# Editing a nanobody against TFB5

The target is general transcription and DNA repair factor IIH subunit TFB5 from Ostreococcus.

Target sequence: MVSAVHGVMITADVPIKQYILHLNDVAPAERKFVVVDLDARRVLVQPDAVDAIHREIEAFQQSTQYVAPLASAKP

Starting nanobody, numbered sequentially along its chain: QVQLVESGGGLVQVGGSLRLSCVVSGSISSHYITGWYRQAPGKRREMVADIYFSGYAYYAGSVKGRFTISRDNAKKTSYLQMNNVKPEDTGVYYCRLADGDTYWGQGTQVTVSS

Computed backbone of the complex, before any changes:
Amino acid sequence: MVSAVHGVMITADVPIKQYILHLNDVAPAERKFVVVDLDARRVLVQPDAVDAIHREIEAFQQSTQYVAPLASAKP
Amino acid sequence: QVQLVESGGGLVQVGGSLRLSCVVSGSISSHYITGWYRQAPGKRREMVADIYFSGYAYYAGSVKGRFTISRDNAKKTSYLQMNNVKPEDTGVYYCRLADGDTYWGQGTQVTVSS
Repeated sequence: MVSAVHGVMITADVPIKQYILHLNDVAPAERKFVVVDLDARRVLVQPDAVDAIHREIEAFQQSTQYVAPLASAKP
Repeated sequence: QVQLVESGGGLVQVGGSLRLSCVVSGSISSHYITGWYRQAPGKRREMVADIYFSGYAYYAGSVKGRFTISRDNAKKTSYLQMNNVKPEDTGVYYCRLADGDTYWGQGTQVTVSS
């Protein structure tokens, strides 16, 4: 069998894609998860890393937002 | 210039507890990974625990359930709570921080005595 590239493809805006690469860069060898860096917006990652990546993206997005609308509540 | 200052090392009895702290000073990205590594004499430095910006943590199998890492992003500080320590936990504990570059502390000795 020709080996298929195994993984989950993540499509994201450029800043988020760069953060995913950053997470891979700072991870220790046993937790590296990037299988293929496809292009500016897409990266194939190991399936067991998806939950961790999602968690870190969520925290990153919350930390980089400057001002949330105050239409319904104050923070 | 980035500096990592460890504290809290020392002598602890088997089964006891110890808490290590690492304070980061200097200009650094807010989305760093930080953690603790240790090195026993004659052995390679090994990961003990690290913690991501979100607070999500990883542990070496040998310390799971006994050690807990936490971080206070506002204070740029991480903590390693070591409970139920064993003789094999003896070694020099190093704070590590990665933000694209990697930084290490000078190390603090932990000695577990019978």

Every structure and outcome here is a computed prediction, with no laboratory measurement behind it.

## Round 1: What do Tyr56Thr + Tyr58Phe do to the nanobody?

Both positions lie in the binder's CDR2 loop, where Tyr56 rests against target Arg55 and Tyr58 against target Arg31. The pair is predicted to boost binding and becomes the current lead.

Thr56 hydrogen-bonds to target Arg55, while Phe58 keeps the packing on Arg31. Binder Ile33 also reaches target Leu23, and binder Phe53 reaches target Tyr19. A short polar side chain may suit the arginine better than a bulky ring, though neither edit is tested alone.

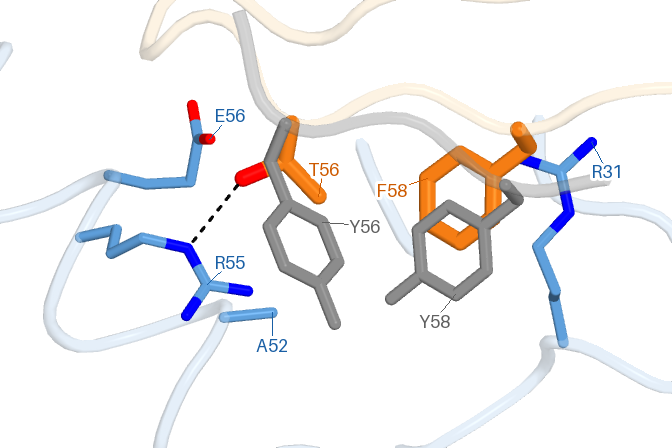
Tyr56Thr + Tyr58Phe near target Arg31, Arg55 and Glu56, with old side chains gray, new ones orange and target residues blue. These views use one predicted model apiece and draw its polar contacts as dashes; the description keeps to bonds found in a majority of the models.

## Round 2: How does Ser54Arg + Arg96Leu + Asp99Glu + Gly100Asp fare?

Binder Ser54 packs against target Arg55 and Glu56 and hydrogen-bonds to the latter. In CDR3, Arg96 grazes target Val26, Asp99 grazes target His22, and Gly100 forms a backbone hydrogen bond with that histidine. Predicted affinity decreases.

No reliable binding arrangement emerges. A long, positive Arg54 might crowd or repel target Arg55, but any of the edits could contribute.

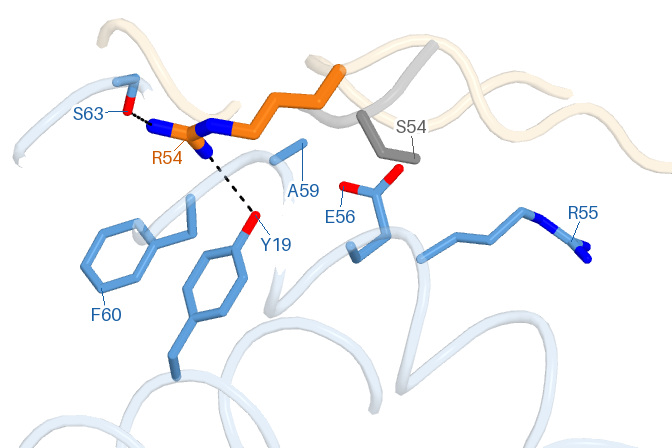
Ser54Arg near target Arg55, Glu56 and Ala59.

## Round 3: What follows from Tyr32Thr?

Binder Tyr32, in CDR1, only brushes target Tyr19. With threonine there, the modelled interface deteriorates.

Thr32 packs against target His22 and hydrogen-bonds to it, and binder Tyr52 gains a hydrogen bond to target Arg31. However, the nanobody shifts, and its His31 loses contact with target Tyr19, Phe60 and Ser63. In this setting, the neighbor's losses seem to outweigh the gains.

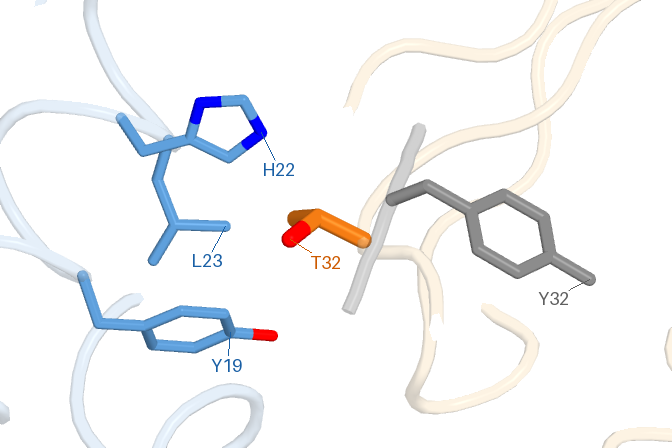
Tyr32Thr beside target Tyr19, His22 and Leu23.

## Round 4: What about Tyr32Phe + Tyr52Arg + Phe53Tyr + Gly100Ser?

Binder Tyr32 skims target Tyr19, and binder Tyr52 lies against target Leu23 and Glu56. The nanobody's Phe53 packs on target Tyr19, Ala59 and Ser63, while its Gly100 bonds to target His22 through the backbone. These edits are predicted to diminish binding sharply.

The complex has no dependable structure. One suspect is Arg52, which replaces a packing ring with a positive charge near target Arg31.

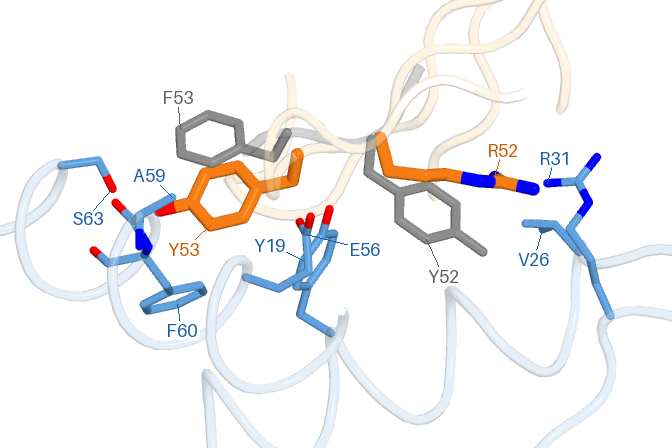
Phe53Tyr + Tyr52Arg laid onto the earlier design's pose, near target Tyr19, Arg31, Glu56 and Phe60.

## Round 5: Where does His31Ile + Tyr32Thr + Phe53Leu + Phe58Tyr take the design?

Binder His31 touches target Tyr19, Phe60 and Ser63, and binder Tyr32 has only its faint contact with Tyr19. In CDR2, Phe53 covers target Tyr19, Ala59 and Ser63, and Phe58 leans on target Arg31. The modelled interface improves, so this becomes the current lead.

Binder Ile31 makes no lasting contact, but Thr32 packs and hydrogen-bonds with target His22. Binder Leu53 settles on target Ala59 and Phe60, a natural match for a nonpolar side chain, and Tyr58 stays on target Arg31. New hydrogen bonds join binder Tyr52 to target Arg31 and binder Asp99 to target His22, while packing on target Leu23 and the bond from binder Gly100 disappear. Since Tyr32Thr alone was unfavorable, its value probably depends on the accompanying edits.

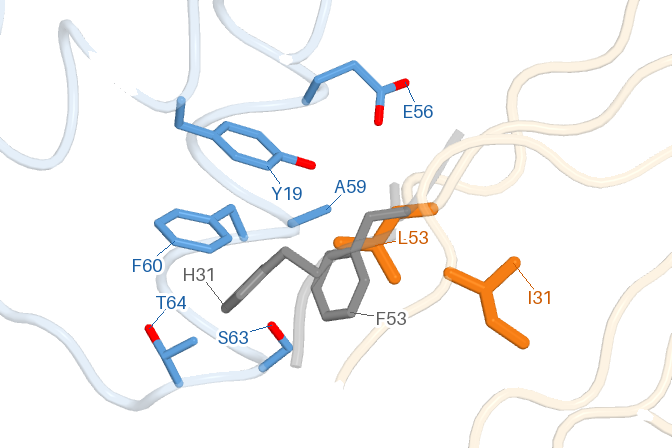
Phe53Leu + His31Ile near target Tyr19, Ala59, Phe60 and Ser63.

## Round 6: What is the effect of Thr56Asp + Tyr58Gln?

Binder Thr56 hydrogen-bonds to target Arg55, and binder Tyr58 packs against target Arg31. Predicted affinity decreases steeply.

Asp56 forms a salt bridge with target Arg55, but it also sits close to the negative target Glu56, which may cancel the benefit. Gln58 still touches target Arg31, without a ring's broad face. The hydrogen bonds from binder Tyr52 and Asp99 are lost as well.

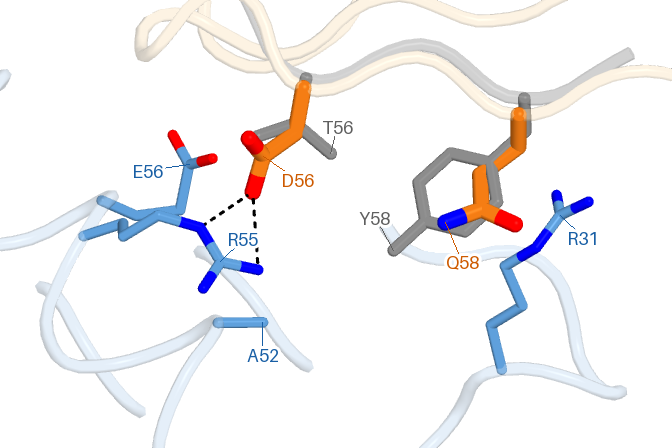
Thr56Asp + Tyr58Gln near target Arg31, Arg55 and Glu56.

## Round 7: How does the interface respond to Thr32Tyr + Ala98Ser?

Binder Thr32 packs and hydrogen-bonds with target His22, while binder Ala98 just grazes target Val26. The combination is predicted to diminish binding.

Tyr32 lies against target Tyr19 and Phe60, and Ser98 takes over bonding to target His22. Packing on target Leu23 returns, but binder Asp99 loses its bond to His22 and binder Asp50 its packing on target Arg31. These exchanges do not clearly explain the decline.

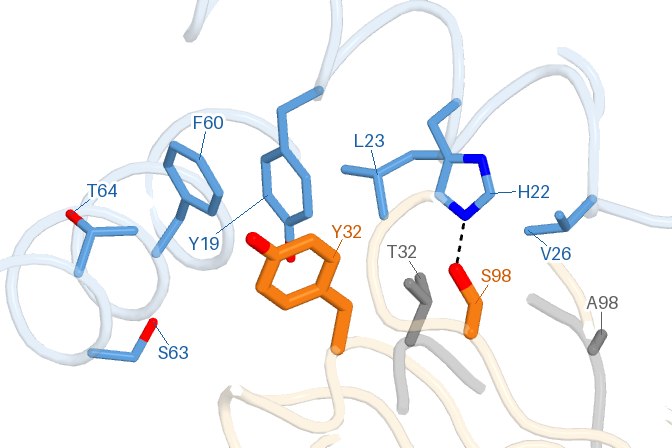
Thr32Tyr + Ala98Ser near target Tyr19, His22, Val26 and Phe60.

## Round 8: What comes of Asp50Tyr + Tyr58Glu + Ala98Tyr + Asp99Ser?

Binder Asp50 forms a salt bridge with target Arg31, which binder Tyr58 also packs against. In CDR3, Ala98 lightly touches target Val26 and Asp99 hydrogen-bonds to target His22. The modelled interface deteriorates severely.

No trustworthy placement is found. Removing both the salt bridge and the ring at position 58 plausibly undermines the hold on target Arg31, although the CDR3 edits may also matter.

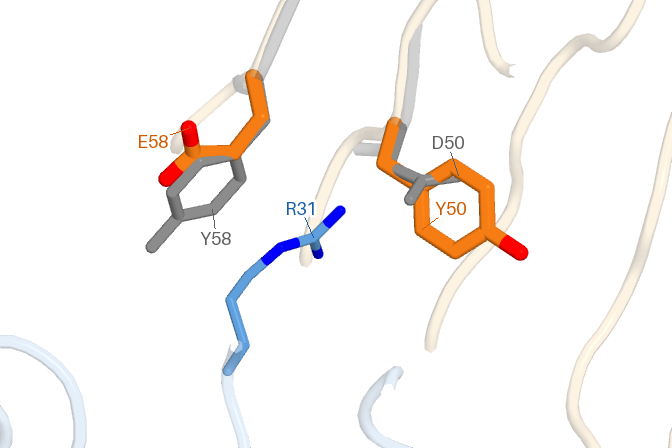
Asp50Tyr + Tyr58Glu laid onto the earlier design's pose, beside target Arg31.

## Round 9: What happens with Ile33Leu + Tyr52Pro + Tyr58Phe + Gly100Tyr?

Binder Ile33 packs on target Val26, and binder Gly100 skims target His22 and Val26. The nanobody's Tyr52 hydrogen-bonds to target Arg31 and rests on Glu56, while its Tyr58 lies against Arg31. Predicted affinity decreases greatly.

The nanobody cannot be placed with confidence. Phe58 was acceptable earlier, so likelier causes include Pro52, which removes a ring and constrains the backbone, and the bulk of Tyr100.

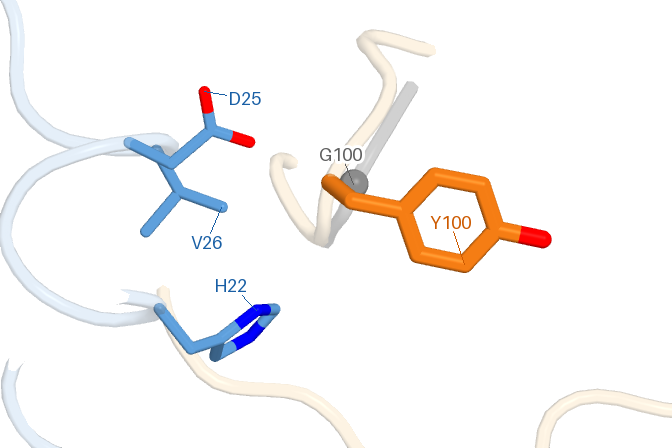
Gly100Tyr laid onto the earlier design's pose, near target His22, Asp25 and Val26.

## Round 10: What does Tyr52Arg + Ser54Arg bring?

Binder Tyr52 spans target Arg31 and Glu56, and binder Ser54 hydrogen-bonds to that glutamate while touching target Arg55. The pair is predicted to diminish binding drastically.

The bound structure becomes uncertain. Arginines might seem good partners for target Glu56, but target Arg31 and Arg55 are nearby, so charge repulsion and crowding may dominate.

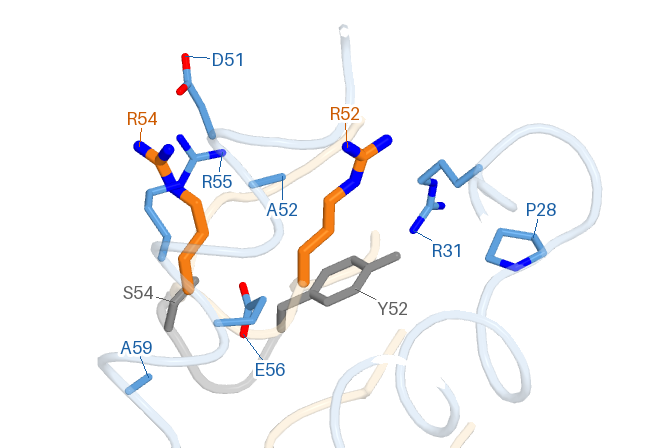
Tyr52Arg + Ser54Arg laid onto the earlier design's pose, near target Arg31, Arg55 and Glu56.

## Round 11: How does Thr32Ser + Thr56Pro turn out?

Binder Thr32 hydrogen-bonds and packs with target His22, and binder Thr56 hydrogen-bonds to target Arg55. The modelled interface deteriorates badly.

No convincing complex results. Serine keeps a hydroxyl but gives up a packing methyl group. Proline cannot replace threonine's hydrogen bond and may distort CDR2, making it the stronger suspect.

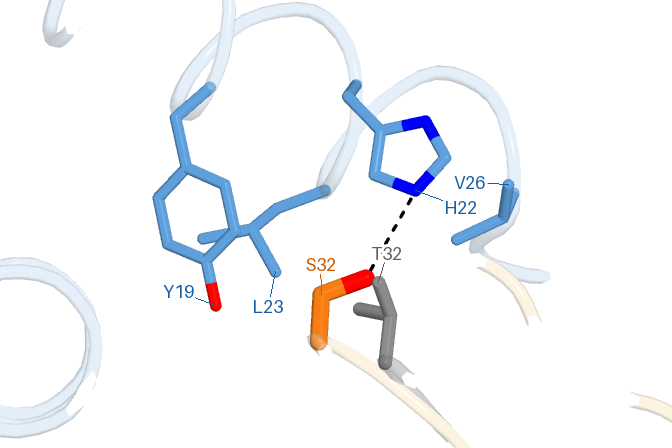
Thr32Ser near target Tyr19, His22, Leu23 and Val26.

## Round 12: What results from Ser54Arg + Tyr58His?

Binder Ser54 nestles against target Arg55 and hydrogen-bonds to Glu56, while binder Tyr58 packs on target Arg31. There is a large decrease in predicted affinity.

The binding arrangement is again unresolved. Every variant carrying Arg54 has behaved this way, suggesting that the position needs a small side chain. The smaller, more polar ring of His58 could add to the loss.

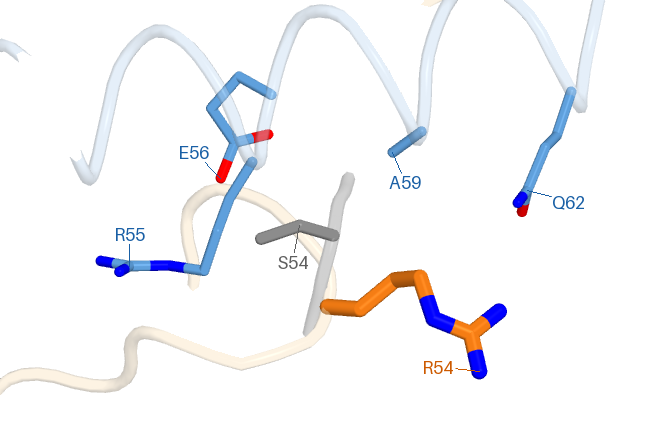
Ser54Arg laid onto the earlier design's pose, near target Arg55, Glu56 and Ala59.

## Round 13: What does Thr32Tyr do on its own?

Binder Thr32 sits against target His22 and shares a hydrogen bond with it. Restoring the original tyrosine is predicted to diminish binding.

Tyr32 finds no consistent partner, and binder Asp99 also loses its bond to target His22. Threonine therefore appears useful in the current lead, although introducing it in round 3 was unfavorable. The same residue can count differently when its neighbors change.

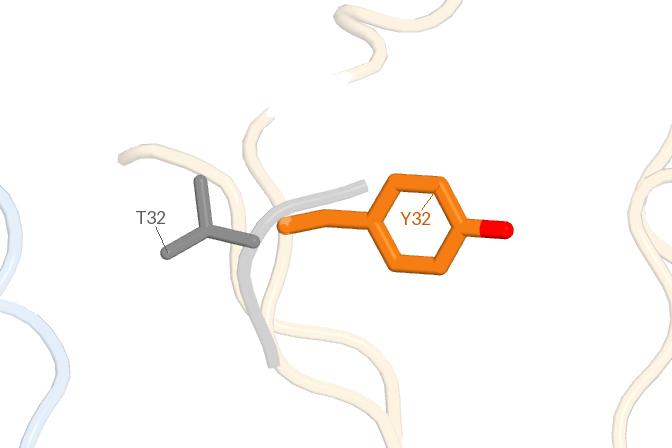
Thr32Tyr with the old binder laid onto the new pose, and no target residue close enough to be drawn.

## Round 14: And Thr32Met + Asp99Ser?

Binder Thr32 and Asp99 both hydrogen-bond to target His22. Predicted affinity is essentially unchanged, and the current lead stays.

Ser99 makes no regular contact, while Met32 spreads across target Tyr19, His22 and Leu23. Binder Ser30, Tyr52 and Ala98 gain packing on target Phe60, Leu23 and Val26, respectively. The added nonpolar contact seems to compensate for the missing hydrogen bonds.

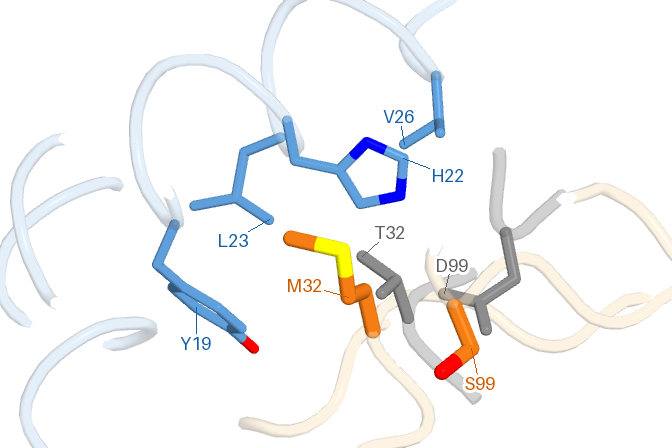
Thr32Met + Asp99Ser near target Tyr19, His22, Leu23 and Val26.

## Round 15: What is the result of Leu53Phe + Ala98Leu?

Binder Leu53 packs on target Ala59 and Phe60, and binder Ala98 has a marginal contact with target Val26. The modelled interface deteriorates markedly.

Phe53 keeps those contacts and adds target Ser63, Leu98 packs on target Val26, and binder Asp99 loses its bond to target His22. The contacts hardly account for so large a drop. Earlier leads tolerated Phe53, so the bulk of Leu98 may be disturbing CDR3.

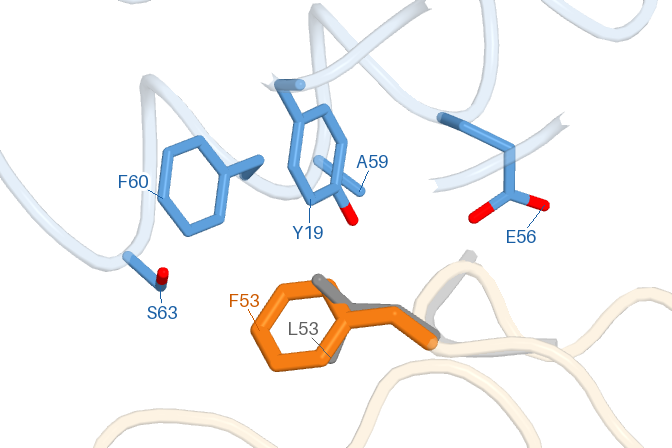
Leu53Phe near target Ala59, Phe60 and Ser63.

## Round 16: How does the design take Tyr52Phe + Tyr58Glu?

Binder Tyr52 hydrogen-bonds to target Arg31 and packs on Glu56, while binder Tyr58 lies against the same arginine. These edits are predicted to diminish binding heavily.

No credible docked structure remains. Phe52 lacks the hydroxyl, and Glu58 trades a ring for a charge. As in round 8, that charge does not rescue the design, perhaps because binder Asp50 already pairs with target Arg31 here.

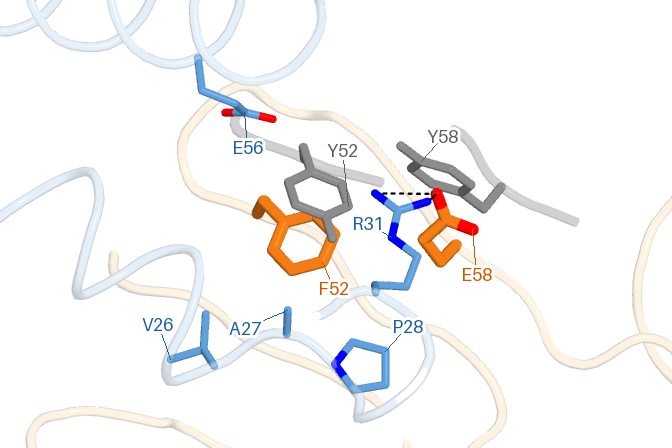
Tyr52Phe + Tyr58Glu near target Pro28, Arg31 and Glu56.

## Round 17: What changes with Ile33Val + Tyr52Gly + Ser54Asp + Asp99Ser?

Binder Ile33 touches target Val26, and binder Tyr52 spans target Arg31 and Glu56. The nanobody's Ser54 hydrogen-bonds to target Glu56, and its Asp99 to target His22. Predicted affinity decreases sharply.

The nanobody has no well-defined position on the target. Gly52 probably leaves a gap, and Asp54 would put a negative charge against target Glu56, but the effects cannot be separated.

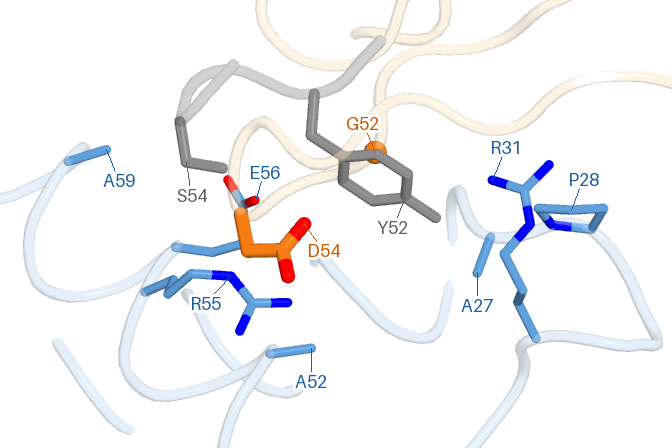
Ser54Asp + Tyr52Gly laid onto the earlier design's pose, near target Arg31, Arg55 and Glu56.

## Round 18: What does Ile33Leu do on its own?

Binder Ile33, in CDR1, packs against target Val26. The edit is predicted to boost binding and is carried forward.

Leu33 keeps that contact, binder Ala98 now packs on the same valine, and binder Tyr52 adds packing on target Arg31. Binder Asp50 loses its packing there but retains the salt bridge. Leucine's different branching probably lets the neighbors fit more closely, which suggests that the other edits caused the loss in round 9.

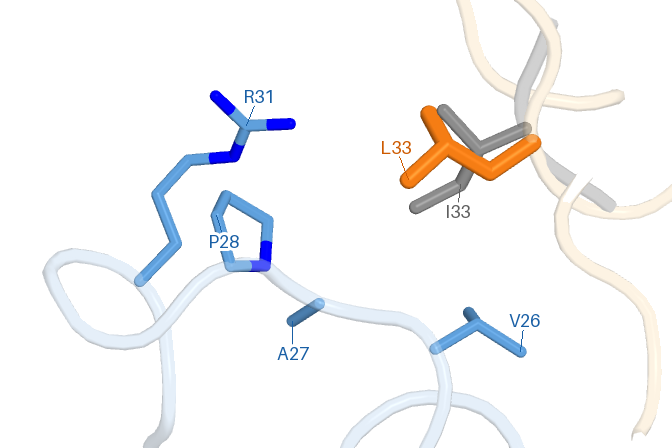
Ile33Leu near target Val26, Ala27, Pro28 and Arg31.

## Which design comes out on top?

The round 18 design is the best overall, with a confidently modelled interface and predicted binding far better than at the start. It carries His31Ile + Tyr32Thr + Ile33Leu + Phe53Leu + Tyr56Thr, with position 58 back to tyrosine.

Final nanobody: QVQLVESGGGLVQVGGSLRLSCVVSGSISSITLTGWYRQAPGKRREMVADIYLSGTAYYAGSVKGRFTISRDNAKKTSYLQMNNVKPEDTGVYYCRLADGDTYWGQGTQVTVSS

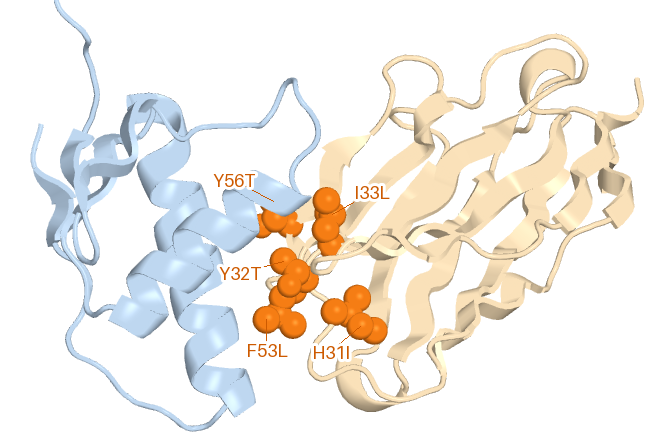
The whole final complex, with the target pale blue, the binder pale orange and side chains that differ from the start as orange spheres.

## What does this target want from a binder?

The predictions favor surrounding Arg31, in a target loop, with an acid and aromatic rings: binder Asp50 for the salt bridge, Tyr52 for packing and a hydrogen bond, and tyrosine or phenylalanine at position 58. Along the target helix bearing Arg55 and Glu56, they favor small, neutral hydroxyl side chains, binder Ser54 and Thr56, with nonpolar Leu53 on target Ala59 and Phe60.

On the other contacted helix, target Val26 suits binder Leu33 and a small Ala98. Target His22 takes hydrogen bonds from binder Thr32 and Asp99, although Met32 with Ser99 does about as well.

The predictions disfavor replacing binder Tyr52 or Ser54, adding charge or proline at position 56, putting glutamate, glutamine or histidine at 58, and adding bulk at 98. These warnings all come from combined edits, so blame for any single residue remains an inference.